Scientist: The target is an ABM domain-containing protein from an unclassified Synechococcus, possibly just one domain of it. Our binder is a nanobody, and both chains are numbered sequentially.

The target reads: MQASSLNEQQILVIASMKIKFAEQERSDFYRVTNTLIQKTIMIENPIQYTCCENINDPTDFTWNETWPSKSALDKHFSSDHVQEWLRWVQPSLIEPIKAIFVETTKTTAL

The starting nanobody reads: QVQLQQSGGGLVQAGGSLRLSCAASGRLDSIASVGWFRQAPGKEREFVGGIFWYGSRATYADSVRGRFTISRDDAKATVYLQMNSLKPEDTAVYYCATSSVLTLVLKESEADIWGQGTQVTVSS

Predicted starting complex, target first:
Amino acid sequence: MQASSLNEQQILVIASMKIKFAEQERSDFYRVTNTLIQKTIMIENPIQYTCCENINDPTDFTWNETWPSKSALDKHFSSDHVQEWLRWVQPSLIEPIKAIFVETTKTTAL
Amino acid sequence: QVQLQQSGGGLVQAGGSLRLSCAASGRLDSIASVGWFRQAPGKEREFVGGIFWYGSRATYADSVRGRFTISRDDAKATVYLQMNSLKPEDTAVYYCATSSVLTLVLKESEADIWGQGTQVTVSS
Repeated sequence: MQASSLNEQQILVIASMKIKFAEQERSDFYRVTNTLIQKTIMIENPIQYTCCENINDPTDFTWNETWPSKSALDKHFSSDHVQEWLRWVQPSLIEPIKAIFVETTKTTAL
Repeated sequence: QVQLQQSGGGLVQAGGSLRLSCAASGRLDSIASVGWFRQAPGKEREFVGGIFWYGSRATYADSVRGRFTISRDDAKATVYLQMNSLKPEDTAVYYCATSSVLTLVLKESEADIWGQGTQVTVSS
């Protein structure tokens, strides 16, 4: 493979999801989703991989992910653990998940 | 704003192959998934298969599974539908569509932008 000479860009993912719960389902969502997050971090080593709850709207969650390359993101979305989680969460969605993918040109840390 | 330009298609004998192309241009950051649909004369448009814009995972309707393959050329911002072992019942106008919804099985109501359509005719 000769990809090392190519310009690999970091990919930002911002995904929006809204979840409707009963009380018992919320604790299951946290537990199962944290398992997905820990597995992803351990196996795939993303730059950032978080799911944030809106403190003003407890149905509203935003995923913030940063991947080192398109190839890394492609592997993540193709993985069984992501696909199993997407299938599992589907019945709890108020609306379909929407996502934006941003190919970065420059990253500056503060 | 996203623009979709389809190409490929045409007339082929049963058992033959064709490759359809769907080239995207404009603001591509709103694309999360791409779906292929088809509409035969006198029938409703039906889902054929879908793929994530970023990712290699694809899914297919049962009627085409094993015969059709969806792929991407990221440099050209183009999604392909490779159709093998074509049958007369595959005759239809084929459409690609993009969506900001992160799903492999795209519904028509979730599609944001549609390509213009490409006729595929399979003779017996």

Where is the site?

Colleague: It spans the target's helical stretch from K70 to Q90, the P96–I97 loop and strand residues I11 and K98 to E103. The nanobody's CDR2 faces the helices, and CDR3 runs along the strand. Every structure and binding effect here is computed from modelled interfaces, not measured.

Scientist: Each round alters the template, the best design so far. What does Y54P+R57S do in CDR2?

Colleague: It is predicted to be deleterious, with no reliable placement on the target. Y54 lay against the target's I11, K70, L73 and F101 and hydrogen-bonded to E103, while R57 formed a salt bridge with target D80. Proline and serine probably cannot reach those partners.

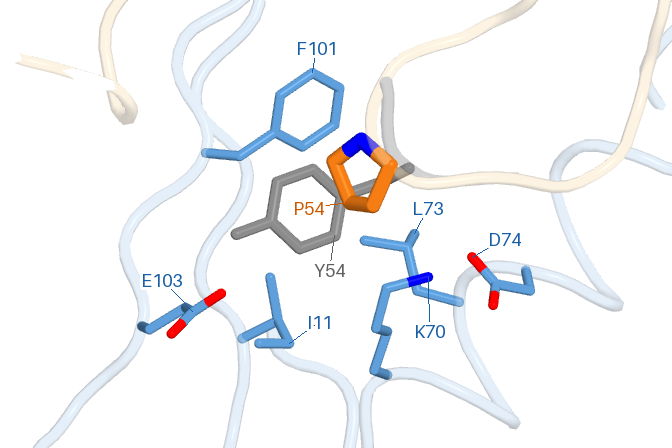
Y54P+R57S, overlaid on the earlier pose near target K70, L73, F101 and E103, shows old side chains in gray, new in orange and target residues in blue. These views use one predicted model apiece and draw its polar contacts as dashes; the description keeps to bonds found in a majority of the models.

Scientist: What about G55L+S100Q, in CDR2 and CDR3?

Colleague: That is a poorer predicted binder, with an uncertain pose. Both original residues made backbone hydrogen bonds, G55 to target D74 and S100 to target A99. Larger side chains may obstruct such close approaches.

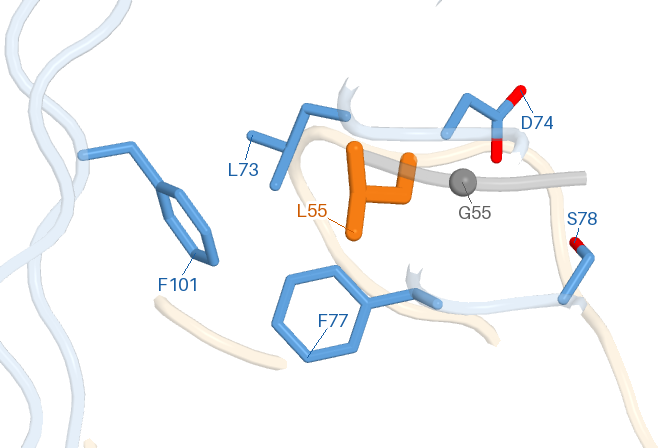
G55L is shown beside target D74, F77 and S78.

Scientist: And A32L+F52S?

Colleague: The pair is predicted to be harmful, and the model cannot dock it convincingly. A32 in CDR1 only grazed target A99 and F101, whereas F52 rested on target F77. Losing that aromatic contact could matter, as could the leucine's bulk.

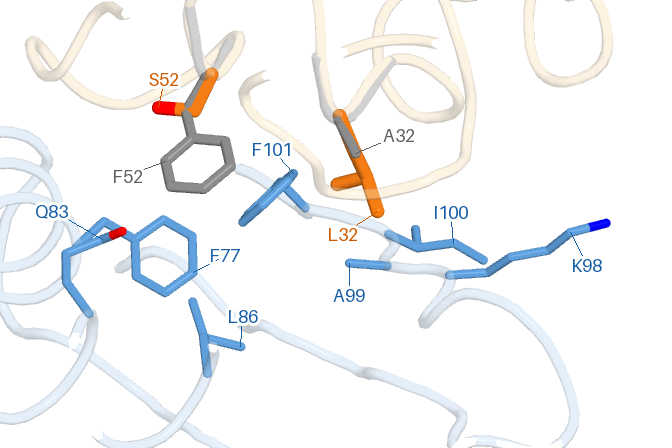
A32L+F52S is overlaid on the earlier pose near target F77, A99 and F101.

Scientist: How does D29S fare in CDR1?

Colleague: It is predicted to be beneficial and becomes the template. The aspartate merely brushed target I100 and F101, but the serine forms a backbone-to-backbone hydrogen bond with F101. A small, uncharged residue seems to let the loop settle against the strand.

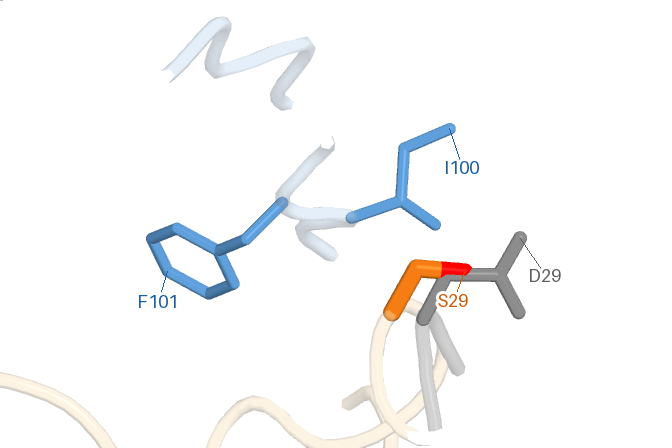
D29S is shown with target I100 and F101.

Scientist: What comes of V101T+V105E in CDR3?

Colleague: The predicted effect is neutral, so the template stays. Valine 101 touched target P96 and K98, while the similarly shaped but polar threonine keeps only P96. Position 105 has no lasting contact either way.

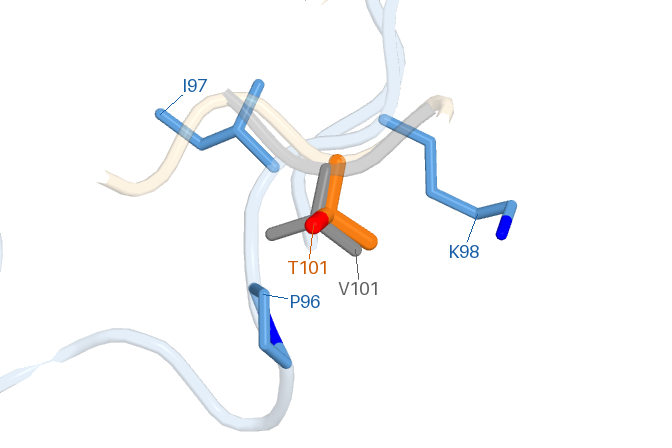
V101T is shown with target P96, I97 and K98.

Scientist: And S29L+G55D?

Colleague: That variant is predicted to bind far more weakly and has no dependable pose. S29 bonded to the target's F101 backbone, and G55 to target D74. An aspartate at 55 might both crowd and repel D74, though the leucine could contribute too.

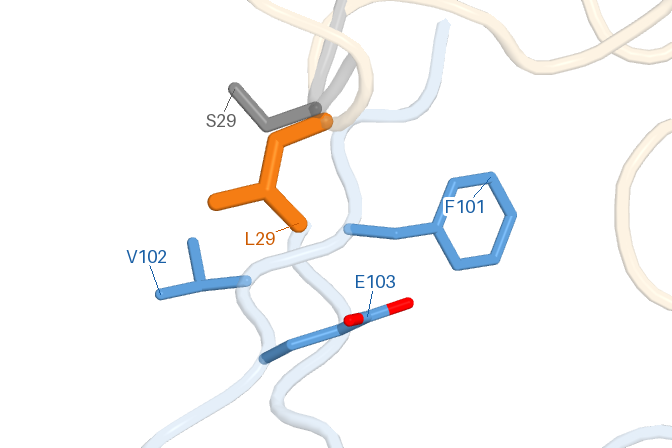
S29L is overlaid on the earlier pose near target F101 and E103.

Scientist: What does Y54W+S56Y give?

Colleague: A much poorer predicted binder, whose position is unresolved. In this template Y54 nestles among target K70, L73, F77 and F101, and S56 hydrogen-bonds to target S78. Two larger rings may simply not fit.

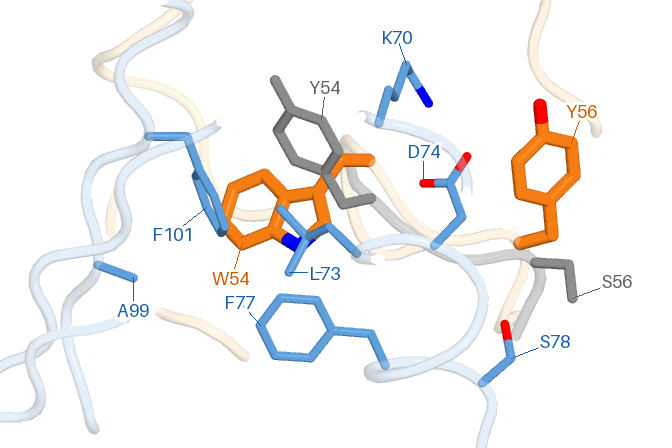
Y54W+S56Y is overlaid on the earlier pose near target L73, F77, S78 and F101.

Scientist: How about Y54L+S100L?

Colleague: It is predicted to be strongly deleterious, again without a credible pose. Leucine lacks Y54's flat ring and its hydroxyl for target E103. At 100, it might disturb the backbone pairing with target A99.

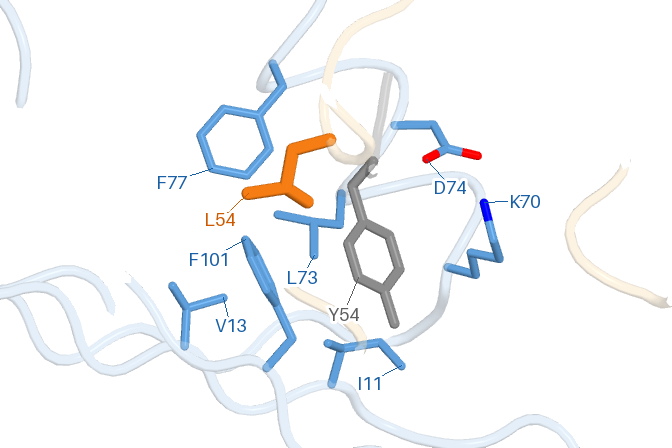
Y54L is overlaid on the earlier pose near target L73, F77 and F101.

Scientist: What happens with S29R+S56G?

Colleague: Weaker binding is predicted. Arginine 29 gives up the bond to target F101 and only skims I100, while glycine 56 loses the bonds to target S78. The nanobody also repositions, and its Y54 and framework D74 no longer lean on target K70.

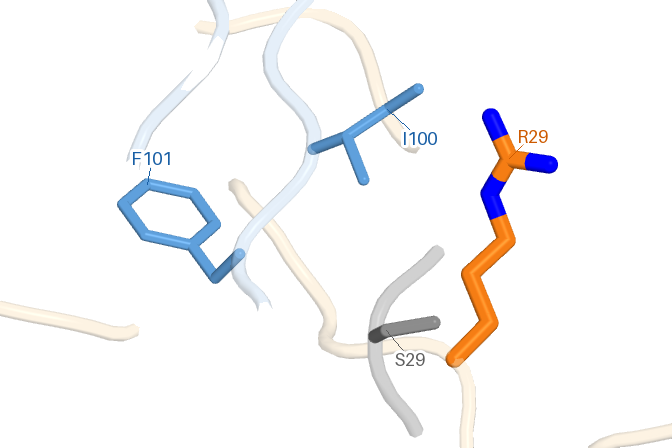
S29R is shown with target I100 and F101.

Scientist: And S56D alone?

Colleague: It is predicted to be harmless but no gain, so it is not kept. Aspartate preserves the hydrogen bonds to target S78, suggesting that either short polar side chain serves. Y54's bond to target E103 disappears without an evident net cost.

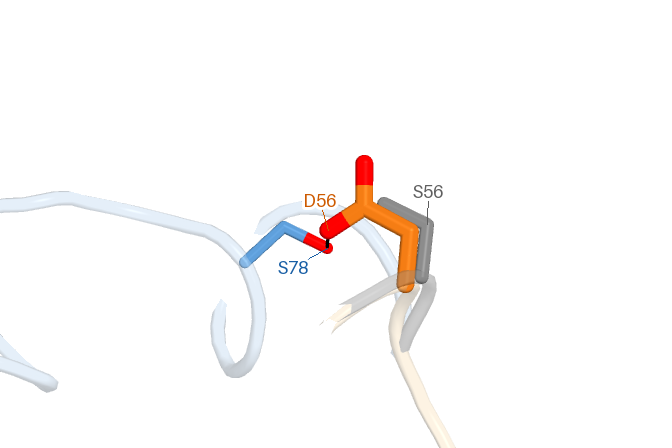
S56D is shown with target S78.

Scientist: What of G55H+R57L?

Colleague: The prediction is that it is very harmful, with no settled docking. Histidine adds a ring where G55 approached target D74. Leucine replaces R57, which here lies against target Q83, with a shorter, nonpolar side chain. Either could be responsible.

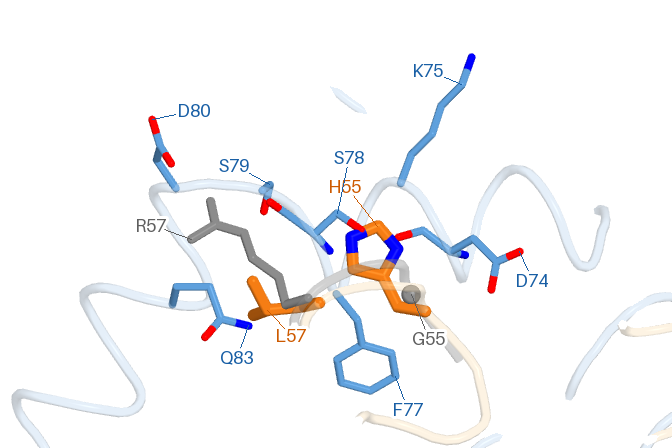
G55H+R57L is overlaid on the earlier pose near target D74, D80 and Q83.

Scientist: How does G55R+S100N do?

Colleague: It is predicted to bind much more weakly, and its placement is doubtful. Arginine could in principle pair with target D74, but both swaps enlarge residues that bonded through their backbones, to target D74 and A99. Space may matter more than charge.

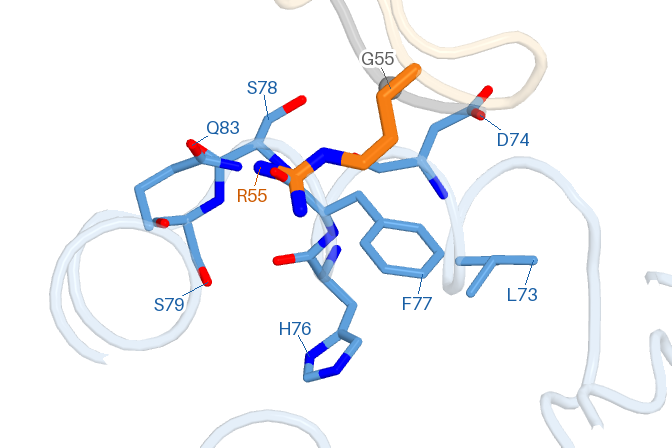
G55R is overlaid on the earlier pose near target D74, F77 and S78.

Scientist: What about I31L in CDR1?

Colleague: That swap is predicted to be deleterious. Both residues make only glancing contact with target F101, so direct contacts don't explain it. Y54 loses its contact with target F77, which hints at an indirect effect on loop shape.

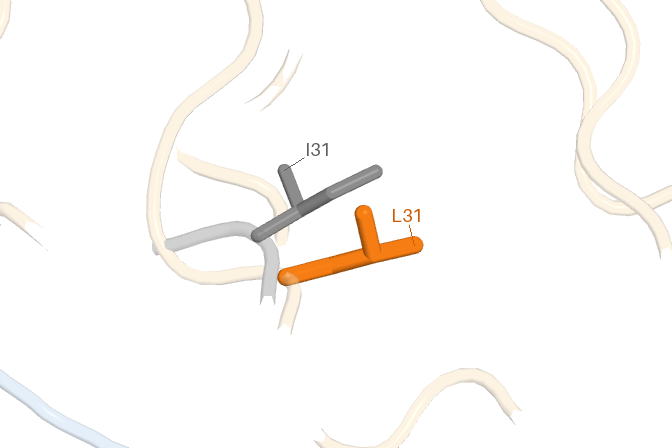
I31L is shown with no target residue close enough to draw.

Scientist: And S29F+V101T?

Colleague: This is a far poorer predicted binder, with no trustworthy pose. S29 paired with target F101, and V101 touched target P96 and K98. Since threonine was tolerated alongside V105E, the bulky phenylalanine is the likelier cause.

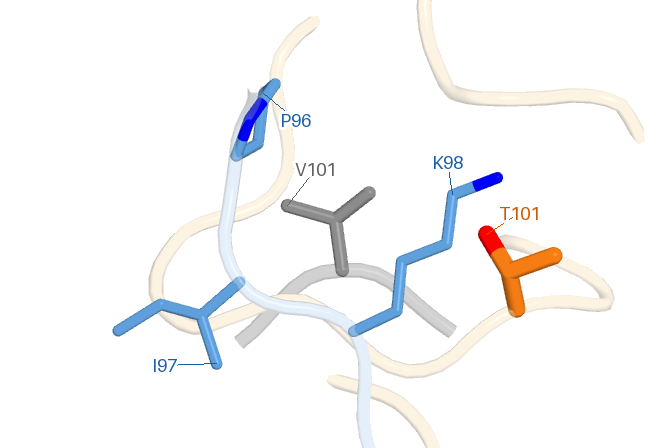
V101T is overlaid on the earlier pose near target P96, I97 and K98.

Scientist: What does G55L do by itself?

Colleague: It is predicted to be harmful, and that single swap is enough to leave the pose uncertain. Glycine probably supplies the close fit or backbone shape needed to bond with target D74, which agrees with every replacement at 55.

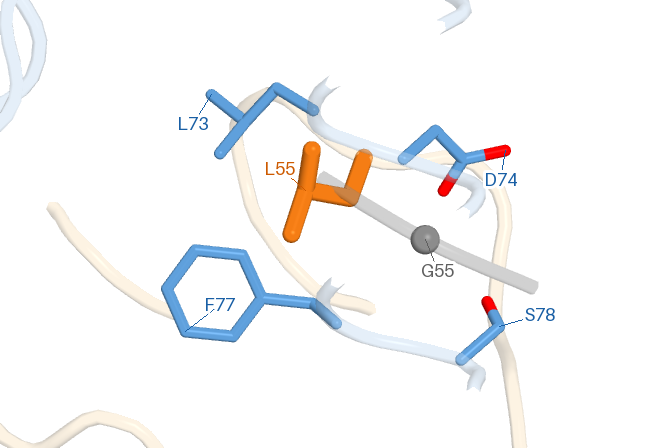
G55L is shown near target L73, D74, F77 and S78.

Scientist: How does S56D+L104F fare?

Colleague: It is predicted to bind far more tightly and becomes the template. L104 in CDR3 hardly reached target Q83, whereas phenylalanine lies against target L86 and R87. D56 keeps the S78 bonds. The nanobody's F52, V101 and L102 gain contacts with target F77, I97 and A99 respectively, though Y54 loses its E103 bond. Because S56D alone was neutral, the ring probably drives the gain by covering leucine and the flank of arginine.

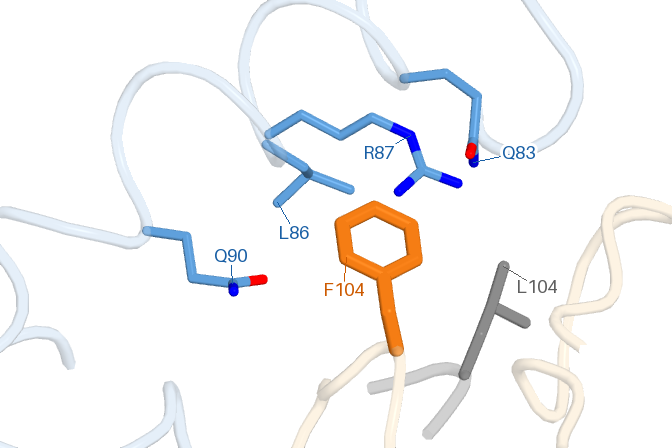
L104F is shown with target Q83, L86, R87 and Q90.

Scientist: What about S33N+V101T?

Colleague: That pair is predicted to be highly deleterious. Position 33 in CDR1 makes no stable contact before or after, but T101 loses valine's hold on target P96, I97 and K98. The nanobody moves, and F52 leaves target L86. Asparagine might distort the loops, but neither swap is isolated.

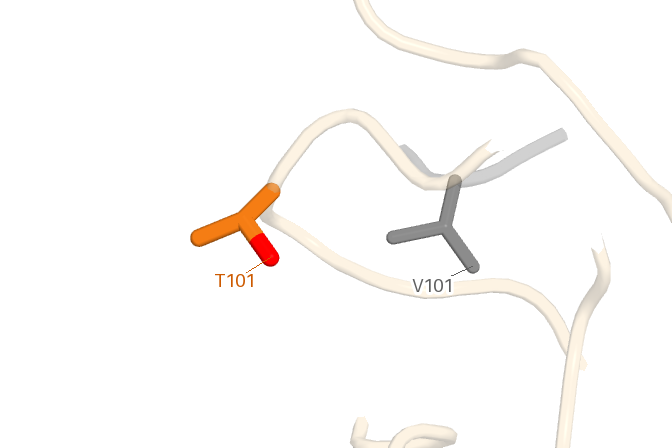
V101T is shown with the old binder overlaid on the new pose and no target residue close enough to draw.

Scientist: And V101T+V105E on this template?

Colleague: Here it is predicted to be helpful, and both swaps are kept. T101 retains target P96 while giving up I97 and K98, and E105 has no persistent partner, so the contacts don't explain the gain. The same pair was neutral earlier, so its effect appears to depend on context.

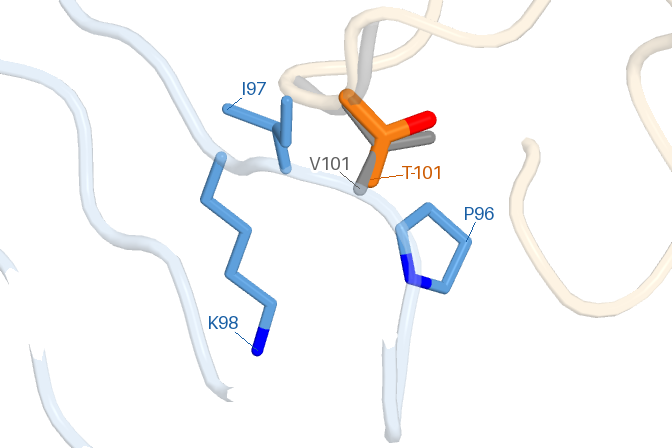
V101T is shown beside target P96, I97 and K98.

Scientist: Which design comes out best overall?

Colleague: That one, carrying D29S+S56D+V101T+L104F+V105E. It is a far better predicted binder than the start, with a confidently modelled interface.

Its sequence is: QVQLQQSGGGLVQAGGSLRLSCAASGRLSSIASVGWFRQAPGKEREFVGGIFWYGDRATYADSVRGRFTISRDDAKATVYLQMNSLKPEDTAVYYCATSSTLTFELKESEADIWGQGTQVTVSS

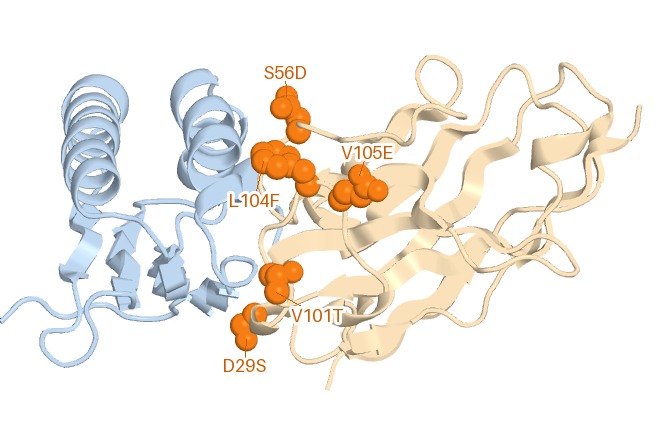
The final complex shows the target in pale blue, the binder in pale orange and side chains differing from the start as orange spheres.

Scientist: So what does this target want from a binder?

Colleague: The predictions favor backbone pairing along its strand, with the nanobody's S29, S100 and L102 bonding to target F101, A99 and I97. They favor aromatic rings on its nonpolar surface: F52 against target F77 and L86, Y54 against L73, F77 and F101, and F104 against L86 and R87.

Along the helices, they favor glycine at 55, serine or aspartate at 56 for target S78, and arginine at 57 for target D80 and Q83. Framework R72 pairs with target D74, and valine or threonine at 101 can cover target P96.

They argue against any side chain at 55 and against leucine at 31. Bulk at 29 or 100 and replacing F52, Y54 or R57 also look unfavorable, although that evidence comes from paired swaps.